Target, a bacterial DUF4258 domain-containing protein: MNYDTIRQCVQGCRFTDHARREMETEPLGRISVDEILGVLDSGGIIEEYPDDGPYPSCLIFGRTQEGRPLHVVCAPVVDEGRLIIITVYQPDPARWEADWRRRKVR

Starting nanobody binder, numbered sequentially along the chain: QVQLQESGGGLVQPGGSLRLSCAASGFTLSKYSMFWVRQAPEKGLEWVSTISSDRNPTYYKDSVKGRFTVSRDNAKNTLYLQMNSLKPEDAAQYYCATIETKGDVRYAYRGQGTQVTVSS

Here is the predicted structure of the unmutated complex.
Amino acid sequence: MNYDTIRQCVQGCRFTDHARREMETEPLGRISVDEILGVLDSGGIIEEYPDDGPYPSCLIFGRTQEGRPLHVVCAPVVDEGRLIIITVYQPDPARWEADWRRRKVR
Amino acid sequence: QVQLQESGGGLVQPGGSLRLSCAASGFTLSKYSMFWVRQAPEKGLEWVSTISSDRNPTYYKDSVKGRFTVSRDNAKNTLYLQMNSLKPEDAAQYYCATIETKGDVRYAYRGQGTQVTVSS
Repeated sequence: MNYDTIRQCVQGCRFTDHARREMETEPLGRISVDEILGVLDSGGIIEEYPDDGPYPSCLIFGRTQEGRPLHVVCAPVVDEGRLIIITVYQPDPARWEADWRRRKVR
Repeated sequence: QVQLQESGGGLVQPGGSLRLSCAASGFTLSKYSMFWVRQAPEKGLEWVSTISSDRNPTYYKDSVKGRFTVSRDNAKNTLYLQMNSLKPEDAAQYYCATIETKGDVRYAYRGQGTQVTVSS
């Protein structure tokens, strides 16, 4: 999966009910659609989950315009031109290295 | 049993300073990542700053970088936020927070907050 696949599907971005609840209840502050779209535009894939069902997914890291680090799990559905946003969160420095890309060994 | 209590808020003029405190009880503050978040009227909760448990790296939203400094005093089990060059847009209820993960569940703990008002 490359980032051009993500970009092709962003126009059909859809949020699961789970993702919407996480956006509203994120302990470190509400996550807006605009923040997620900015991360999708400027971010990069840091992990791939090819065995996820029903669709393969990936983890994207990026920073909002305010410098907020966010992680976005999404699944591109290329045949439908849709990007399913599965989960979003602000990464915890207890679980992620300072680059927000590498998991800490714990 | 985990308790967080914020203090040090008040009314300041633009350009003024405040130091917020967050007293922790029921856990050892230095073992956890700690966060400052804020909420302005008619706005959602907003991340401000993070201090990591691991060697105390600090992180800030861009609009407060250079003006705000997060720190902790492990002997007092207390987190601080030094706020300098305050602007009207910084006015909010400020909370300290931590997250504890048990299994697949993330538990968020926040205090009652302390009000920061910035007016000319």

Structures and effects on binding were all predicted by computer, and none was measured in the laboratory.

## Design 1: S33G and F35L

The binder's CDR1 received two replacements, S33G and F35L. Both original residues touched target P93, and F35 also met target L28. The pair was predicted to impair binding severely, and no reliable complex was obtained. Lost packing around the proline was a plausible cause, although the two effects could not be separated.

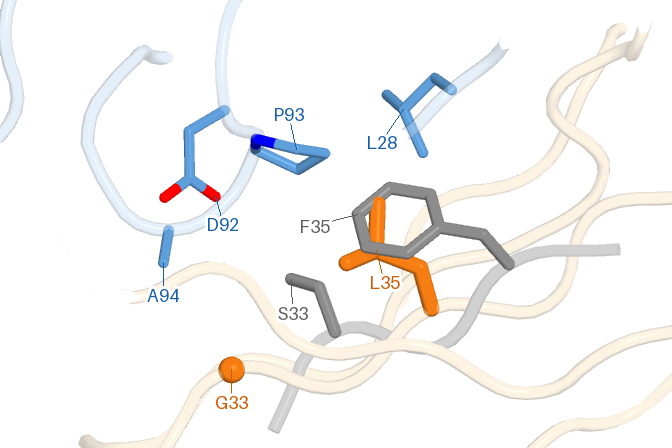
Binder S33G and F35L near target L28 and P93, with old side chains gray, new ones orange and target residues blue. The close-ups each come from a single predicted structure, whose polar contacts are dashed; the text goes by what most predictions agree on, which may be fewer bonds.

## Design 2: F35E

F35E put a carboxylate in place of the binder ring that lay against target L28 and P93. Predicted binding was greatly impaired. The binder had no dependable placement, probably because a charge was poorly suited to these nonpolar neighbours.

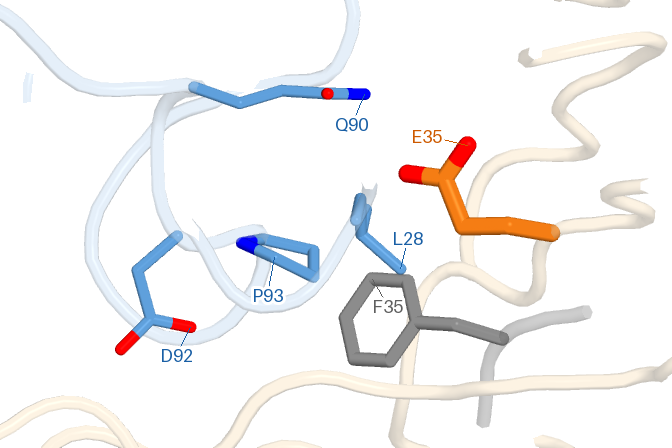
Binder F35E beside target L28, D92 and P93.

## Design 3: T50W and Y59I

In CDR2, T50W enlarged a residue touching target P93, while Y59I removed a ring resting on target W100. Together they were predicted to impair binding sharply. No clear binding mode emerged; crowding at the proline or lost aromatic contact may have contributed. The starting sequence remained the best design so far.

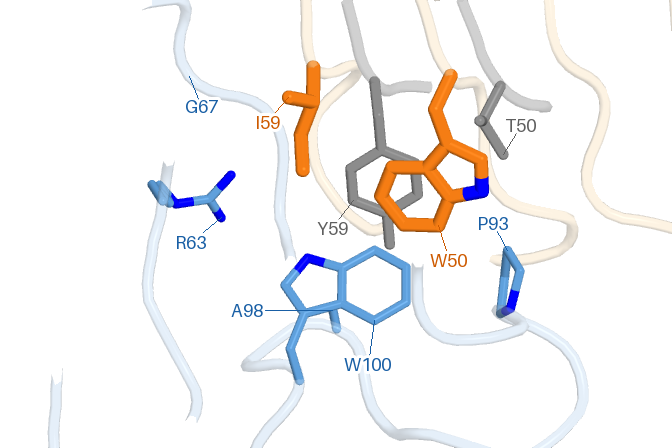
Binder T50W and Y59I with target P93, A98 and W100.

## Design 4: A108L

A108L lengthened a CDR3 side chain that touched target P27. It was predicted to improve binding and was carried forward. Leucine met the same proline, perhaps covering more of its nonpolar ring. The gain came despite lost framework contacts, between binder V37 and target L28 and between binder L45 and target G29 and R30.

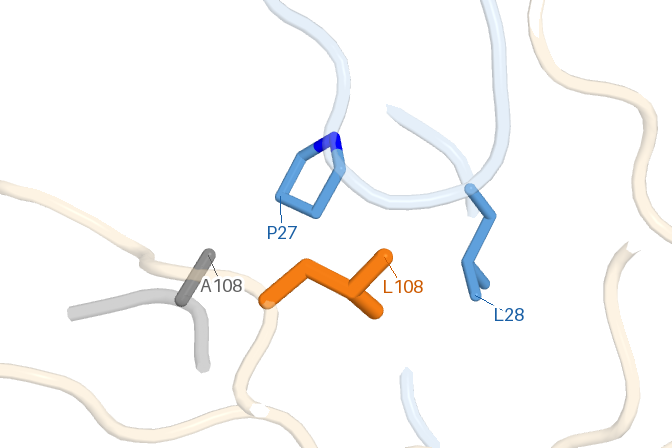
Binder A108L next to target P27 and L28.

## Design 5: R55K

R55K exchanged one basic residue for another at a CDR2 position without persistent target contact. Predicted binding was essentially unchanged, and R55 was kept. Lysine found no partner either, which probably explained the indifference.

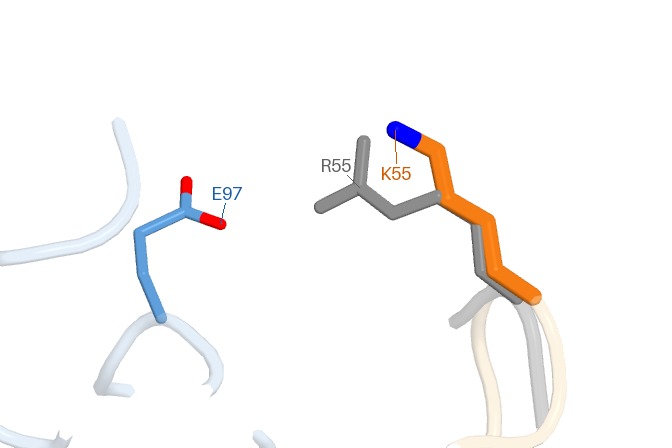
Binder R55K shown with target E97.

## Design 6: I99F and L108A

I99F and L108A altered two CDR3 residues that contacted target P27, with I99 also reaching target L28. The combination was predicted to impair binding greatly relative to the best design so far, and the binder could not be placed reliably. Only F99 distinguished this design from the starting one, suggesting that its ring fitted poorly, on top of the cost of giving up L108.

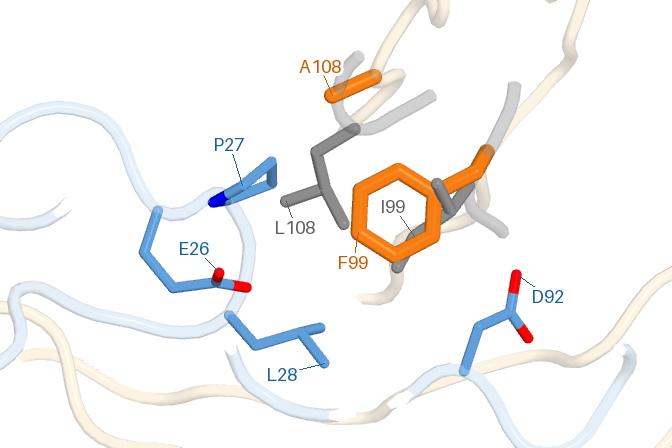
Binder I99F and L108A near target P27, L28 and D92.

## Design 7: R55H and R106L

R55H in CDR2 was combined with R106L in CDR3. Binder R55 had no lasting partner, whereas R106 formed a salt bridge with target E26, touched P27 and hydrogen-bonded to the Q90 backbone. A large impairment of binding was predicted, with no trustworthy complex. Leucine's inability to make those polar bonds was a likely cause, but neither replacement was tested alone.

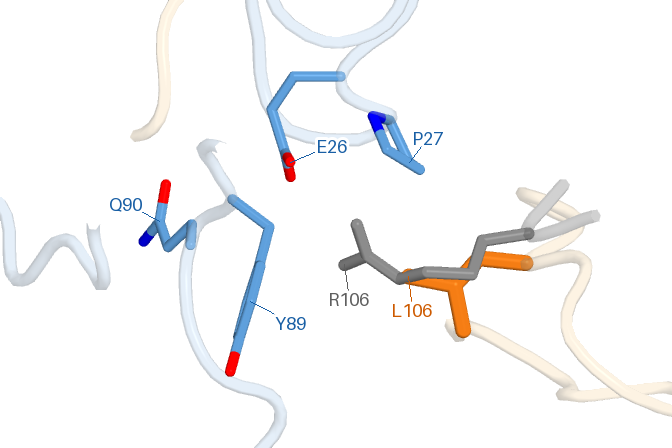
Binder R106L with target E26, P27 and Q90.

## Design 8: T101Y

T101Y placed a large aromatic residue at a CDR3 position where threonine made no consistent contact. The replacement was predicted to improve binding greatly and was retained alongside L108. Tyrosine hydrogen-bonded to target D92 and lay against D92 and R95. Binder S33 gained hydrogen bonds to target D92 and the A94 backbone, and binder V37 again met target L28. The longer side chain apparently bridged a gap and helped seat this target loop against CDR1.

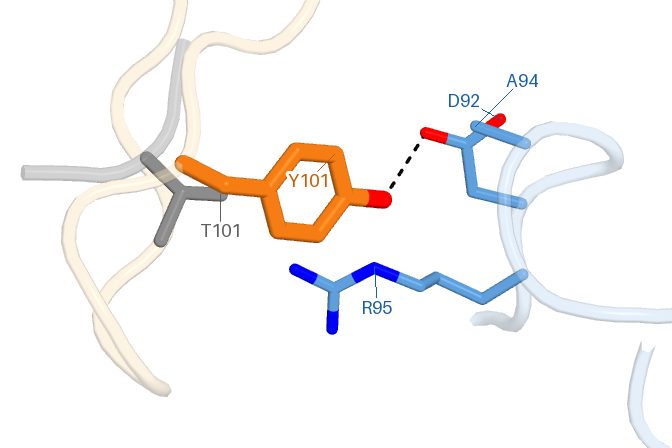
Binder T101Y beside target D92, A94 and R95.

## Design 9: Y101E

Y101E substituted an acid for the binder tyrosine that engaged target D92 and R95. It was predicted to impair binding and was dropped. Glutamate formed a salt bridge with R95 but lost D92, and binder V37 left target L28. The charge pair apparently did not make up for the ring and its hydrogen-donating hydroxyl.

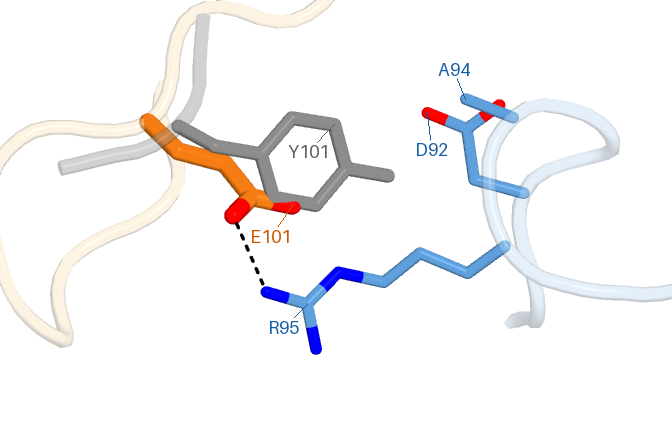
Binder Y101E near target D92 and R95.

## Design 10: P57N and I99L

P57N changed a CDR2 residue with no stable contact, and I99L reshaped the CDR3 side chain against target P27 and L28. The pair was predicted to improve binding, giving a new best design so far. Binder N57 grazed target A98, and L99 contacted target P27 and D92. Binder R106 traded its contact with target P27 for a hydrogen bond to the Q90 backbone. Leucine's different branching or a freer CDR2 backbone could have helped, but neither replacement could be credited alone.

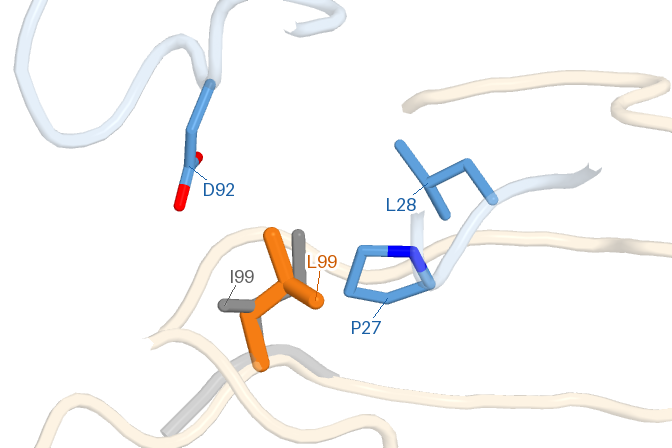
Binder I99L among target P27, L28 and D92.

## Design 11: F35V

F35V shrank the CDR1 residue spanning target L28 and P93. Modelled binding was severely impaired. Valine reached only L28, while binder S33 lost its hydrogen bonds and binder S52 lost target P93. Nonpolar character alone therefore seemed insufficient without the reach of the phenylalanine ring.

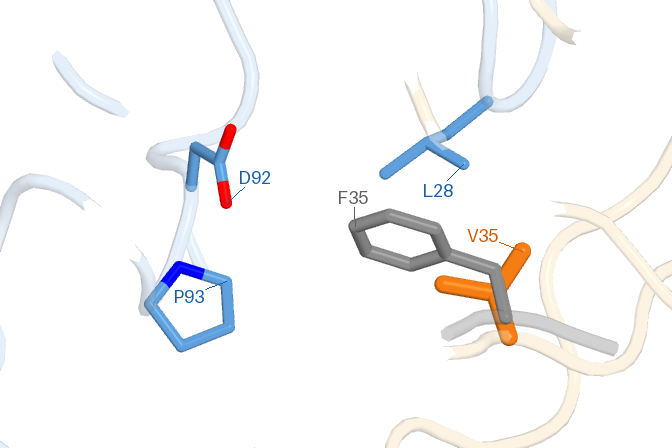
Binder F35V with target L28, D92 and P93.

## Design 12: Y101R

Y101R introduced a positive charge where the binder tyrosine bonded to target D92 and touched R95. This was predicted to impair binding. Arginine still touched R95, bringing like charges together, but lost the D92 bond. Binder S33 and R106 also lost their hydrogen bonds. Repulsion may have contributed, although the decline with either charge suggested that tyrosine's shape and hydroxyl mattered more.

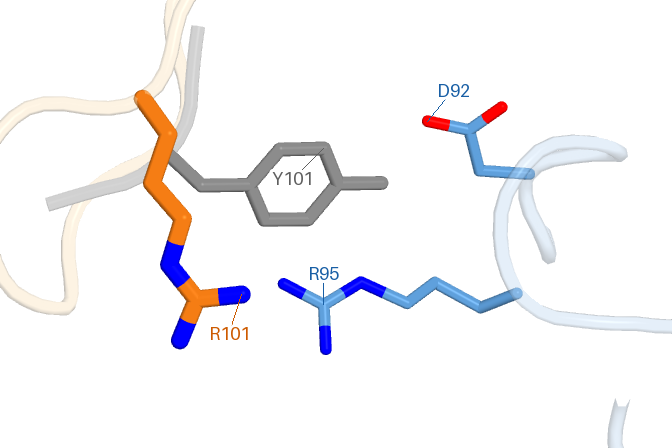
Binder Y101R beside target D92 and R95.

## Design 13: N57I

N57I made a CDR2 residue that only brushed target A98 nonpolar. Predicted binding stayed about level, so N57 remained. Isoleucine rested more fully against A98, but this contact appeared to add little.

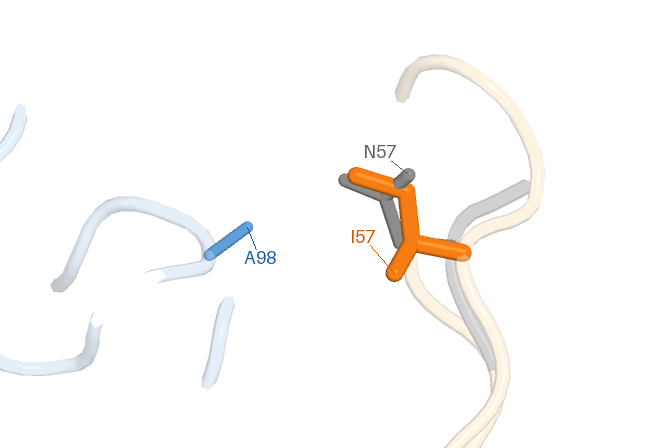
Binder N57I next to target A98.

## Design 14: S33L

S33L replaced the CDR1 serine that touched target P93 and hydrogen-bonded to D92 and the A94 backbone. It was predicted to impair binding heavily, leaving the complex unresolved. Leucine lacked the hydroxyl and was probably too large for the space.

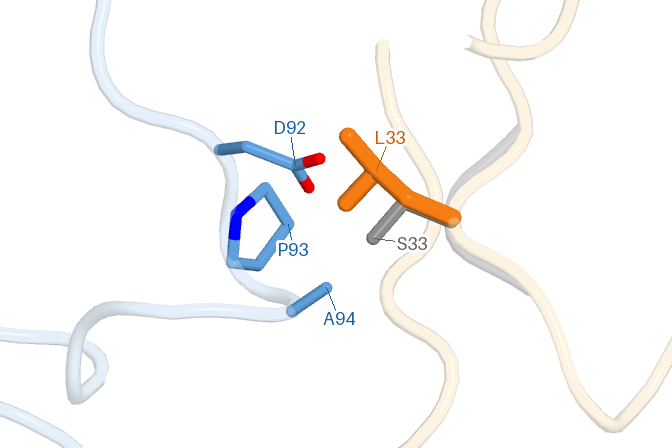
Binder S33L laid onto the earlier design's pose, with target D92, P93 and A94.

## Design 15: D54E

D54E lengthened the CDR2 acid that formed a salt bridge with target K104. No appreciable change in binding was predicted, and D54 was kept. Glutamate held no regular contact, suggesting that the bridge contributed little.

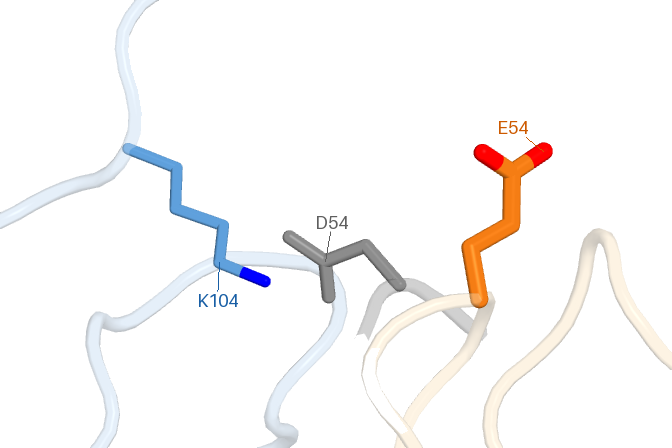
Binder D54E shown with target K104.

## Design 16: S52W

S52W put a bulky ring at a small CDR2 position touching target P93. Predicted binding was strongly impaired. Tryptophan nevertheless hydrogen-bonded to the target backbone at P93 and W96 and contacted P93, E97, A98 and W100, and binder N57 and Y59 also gained contacts. Binder S33, however, lost its bonds to target D92 and A94. Disturbing that fit may have outweighed the additions.

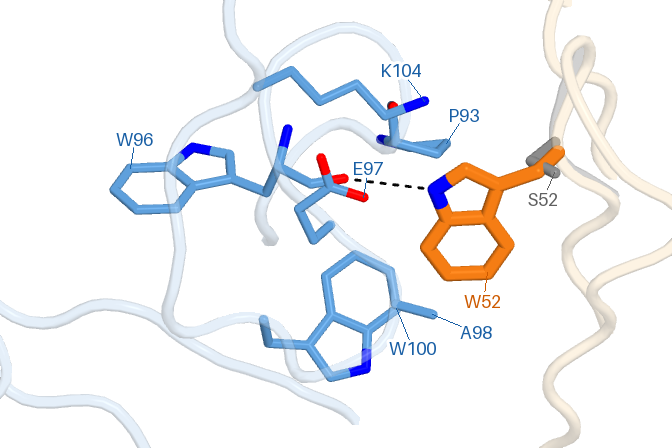
Binder S52W among target P93, W96, E97, A98 and W100.

## Design 17: N56D

N56D added a negative charge at a CDR2 position with no sustained target contact. It left predicted binding about the same and was not adopted. Aspartate likewise engaged nothing, consistent with a position outside the interface.

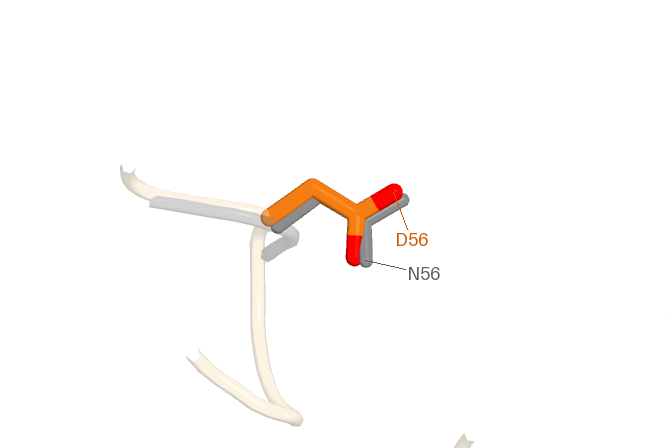
Binder N56D, with no target residue close enough to be drawn.

## Design 18: Y59R

Y59R replaced the CDR2 ring lying against target W100. The replacement was predicted to impair binding greatly. The binder shifted, and arginine hydrogen-bonded to the target A98 backbone while sitting near target R63. Lost aromatic packing and repulsion between the arginines were both plausible reasons.

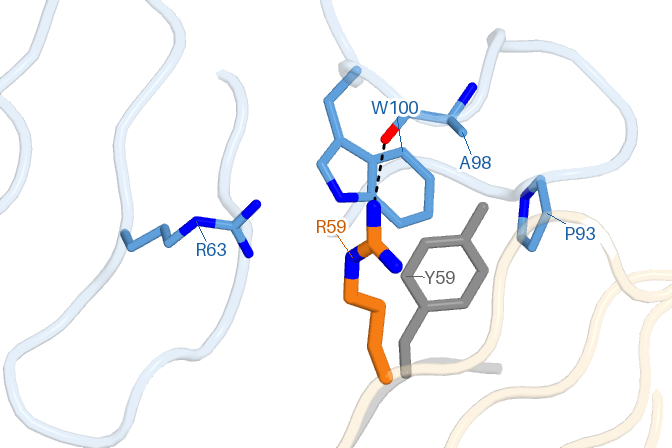
Binder Y59R near target R63, A98 and W100.

## Design 19: S33M

S33M placed a long, flexible side chain where the CDR1 serine met target D92, P93 and A94. A severe impairment of binding was predicted, and no credible arrangement was found. As with leucine, extra bulk and the missing hydroxyl were the likely causes.

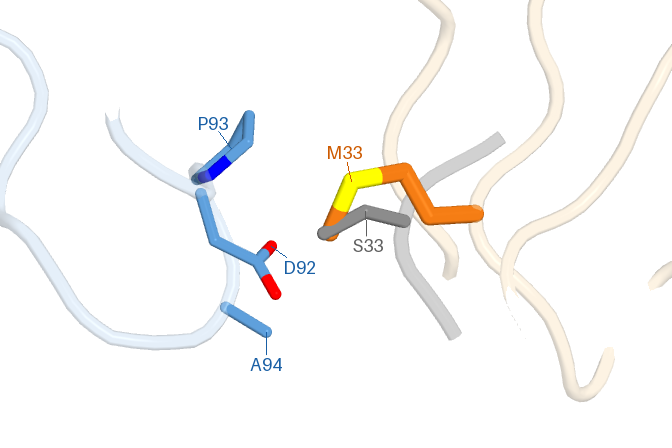
Binder S33M beside target D92, P93 and A94.

## What the predictions favored

Design 10 ranked highest overall. It carried P57N, I99L, T101Y and A108L, had a confidently modelled interface and was predicted to bind far better than the starting design.

Final binder: QVQLQESGGGLVQPGGSLRLSCAASGFTLSKYSMFWVRQAPEKGLEWVSTISSDRNNTYYKDSVKGRFTVSRDNAKNTLYLQMNSLKPEDAAQYYCATLEYKGDVRYLYRGQGTQVTVSS

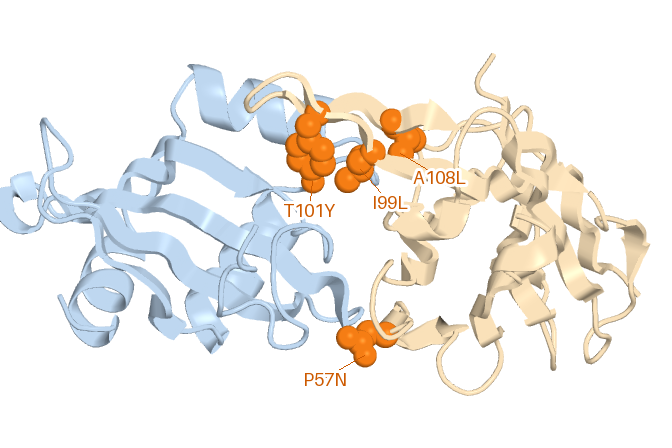
The whole final complex, with the target pale blue, the binder pale orange and side chains that differ from the start as orange spheres.

The predictions favored a close fit to two target loop segments, E26 to L28 and D92 to R95. At the first, the binder did best with aliphatic L99 and L108 against P27 and with R106 paired to E26, although the evidence for L99 and R106 came from combined replacements. At the second, it did best with a small hydrogen-bonding S33, a compact S52 and a tyrosine at 101 reaching target D92 and R95. Aromatic binder F35 spanned both segments, and aromatic Y59 covered target W100. Binder framework residues W47 and D62 bonded to the target backbone but were never varied.

The predictions disfavored bulk at binder positions 33 and 52, a smaller or acidic residue at 35, arginine at 59 and either charge at 101. Single replacements at binder positions 54 to 57 made little difference, and extra contacts brought no predicted benefit when the hydrogen bonds around target D92 were lost.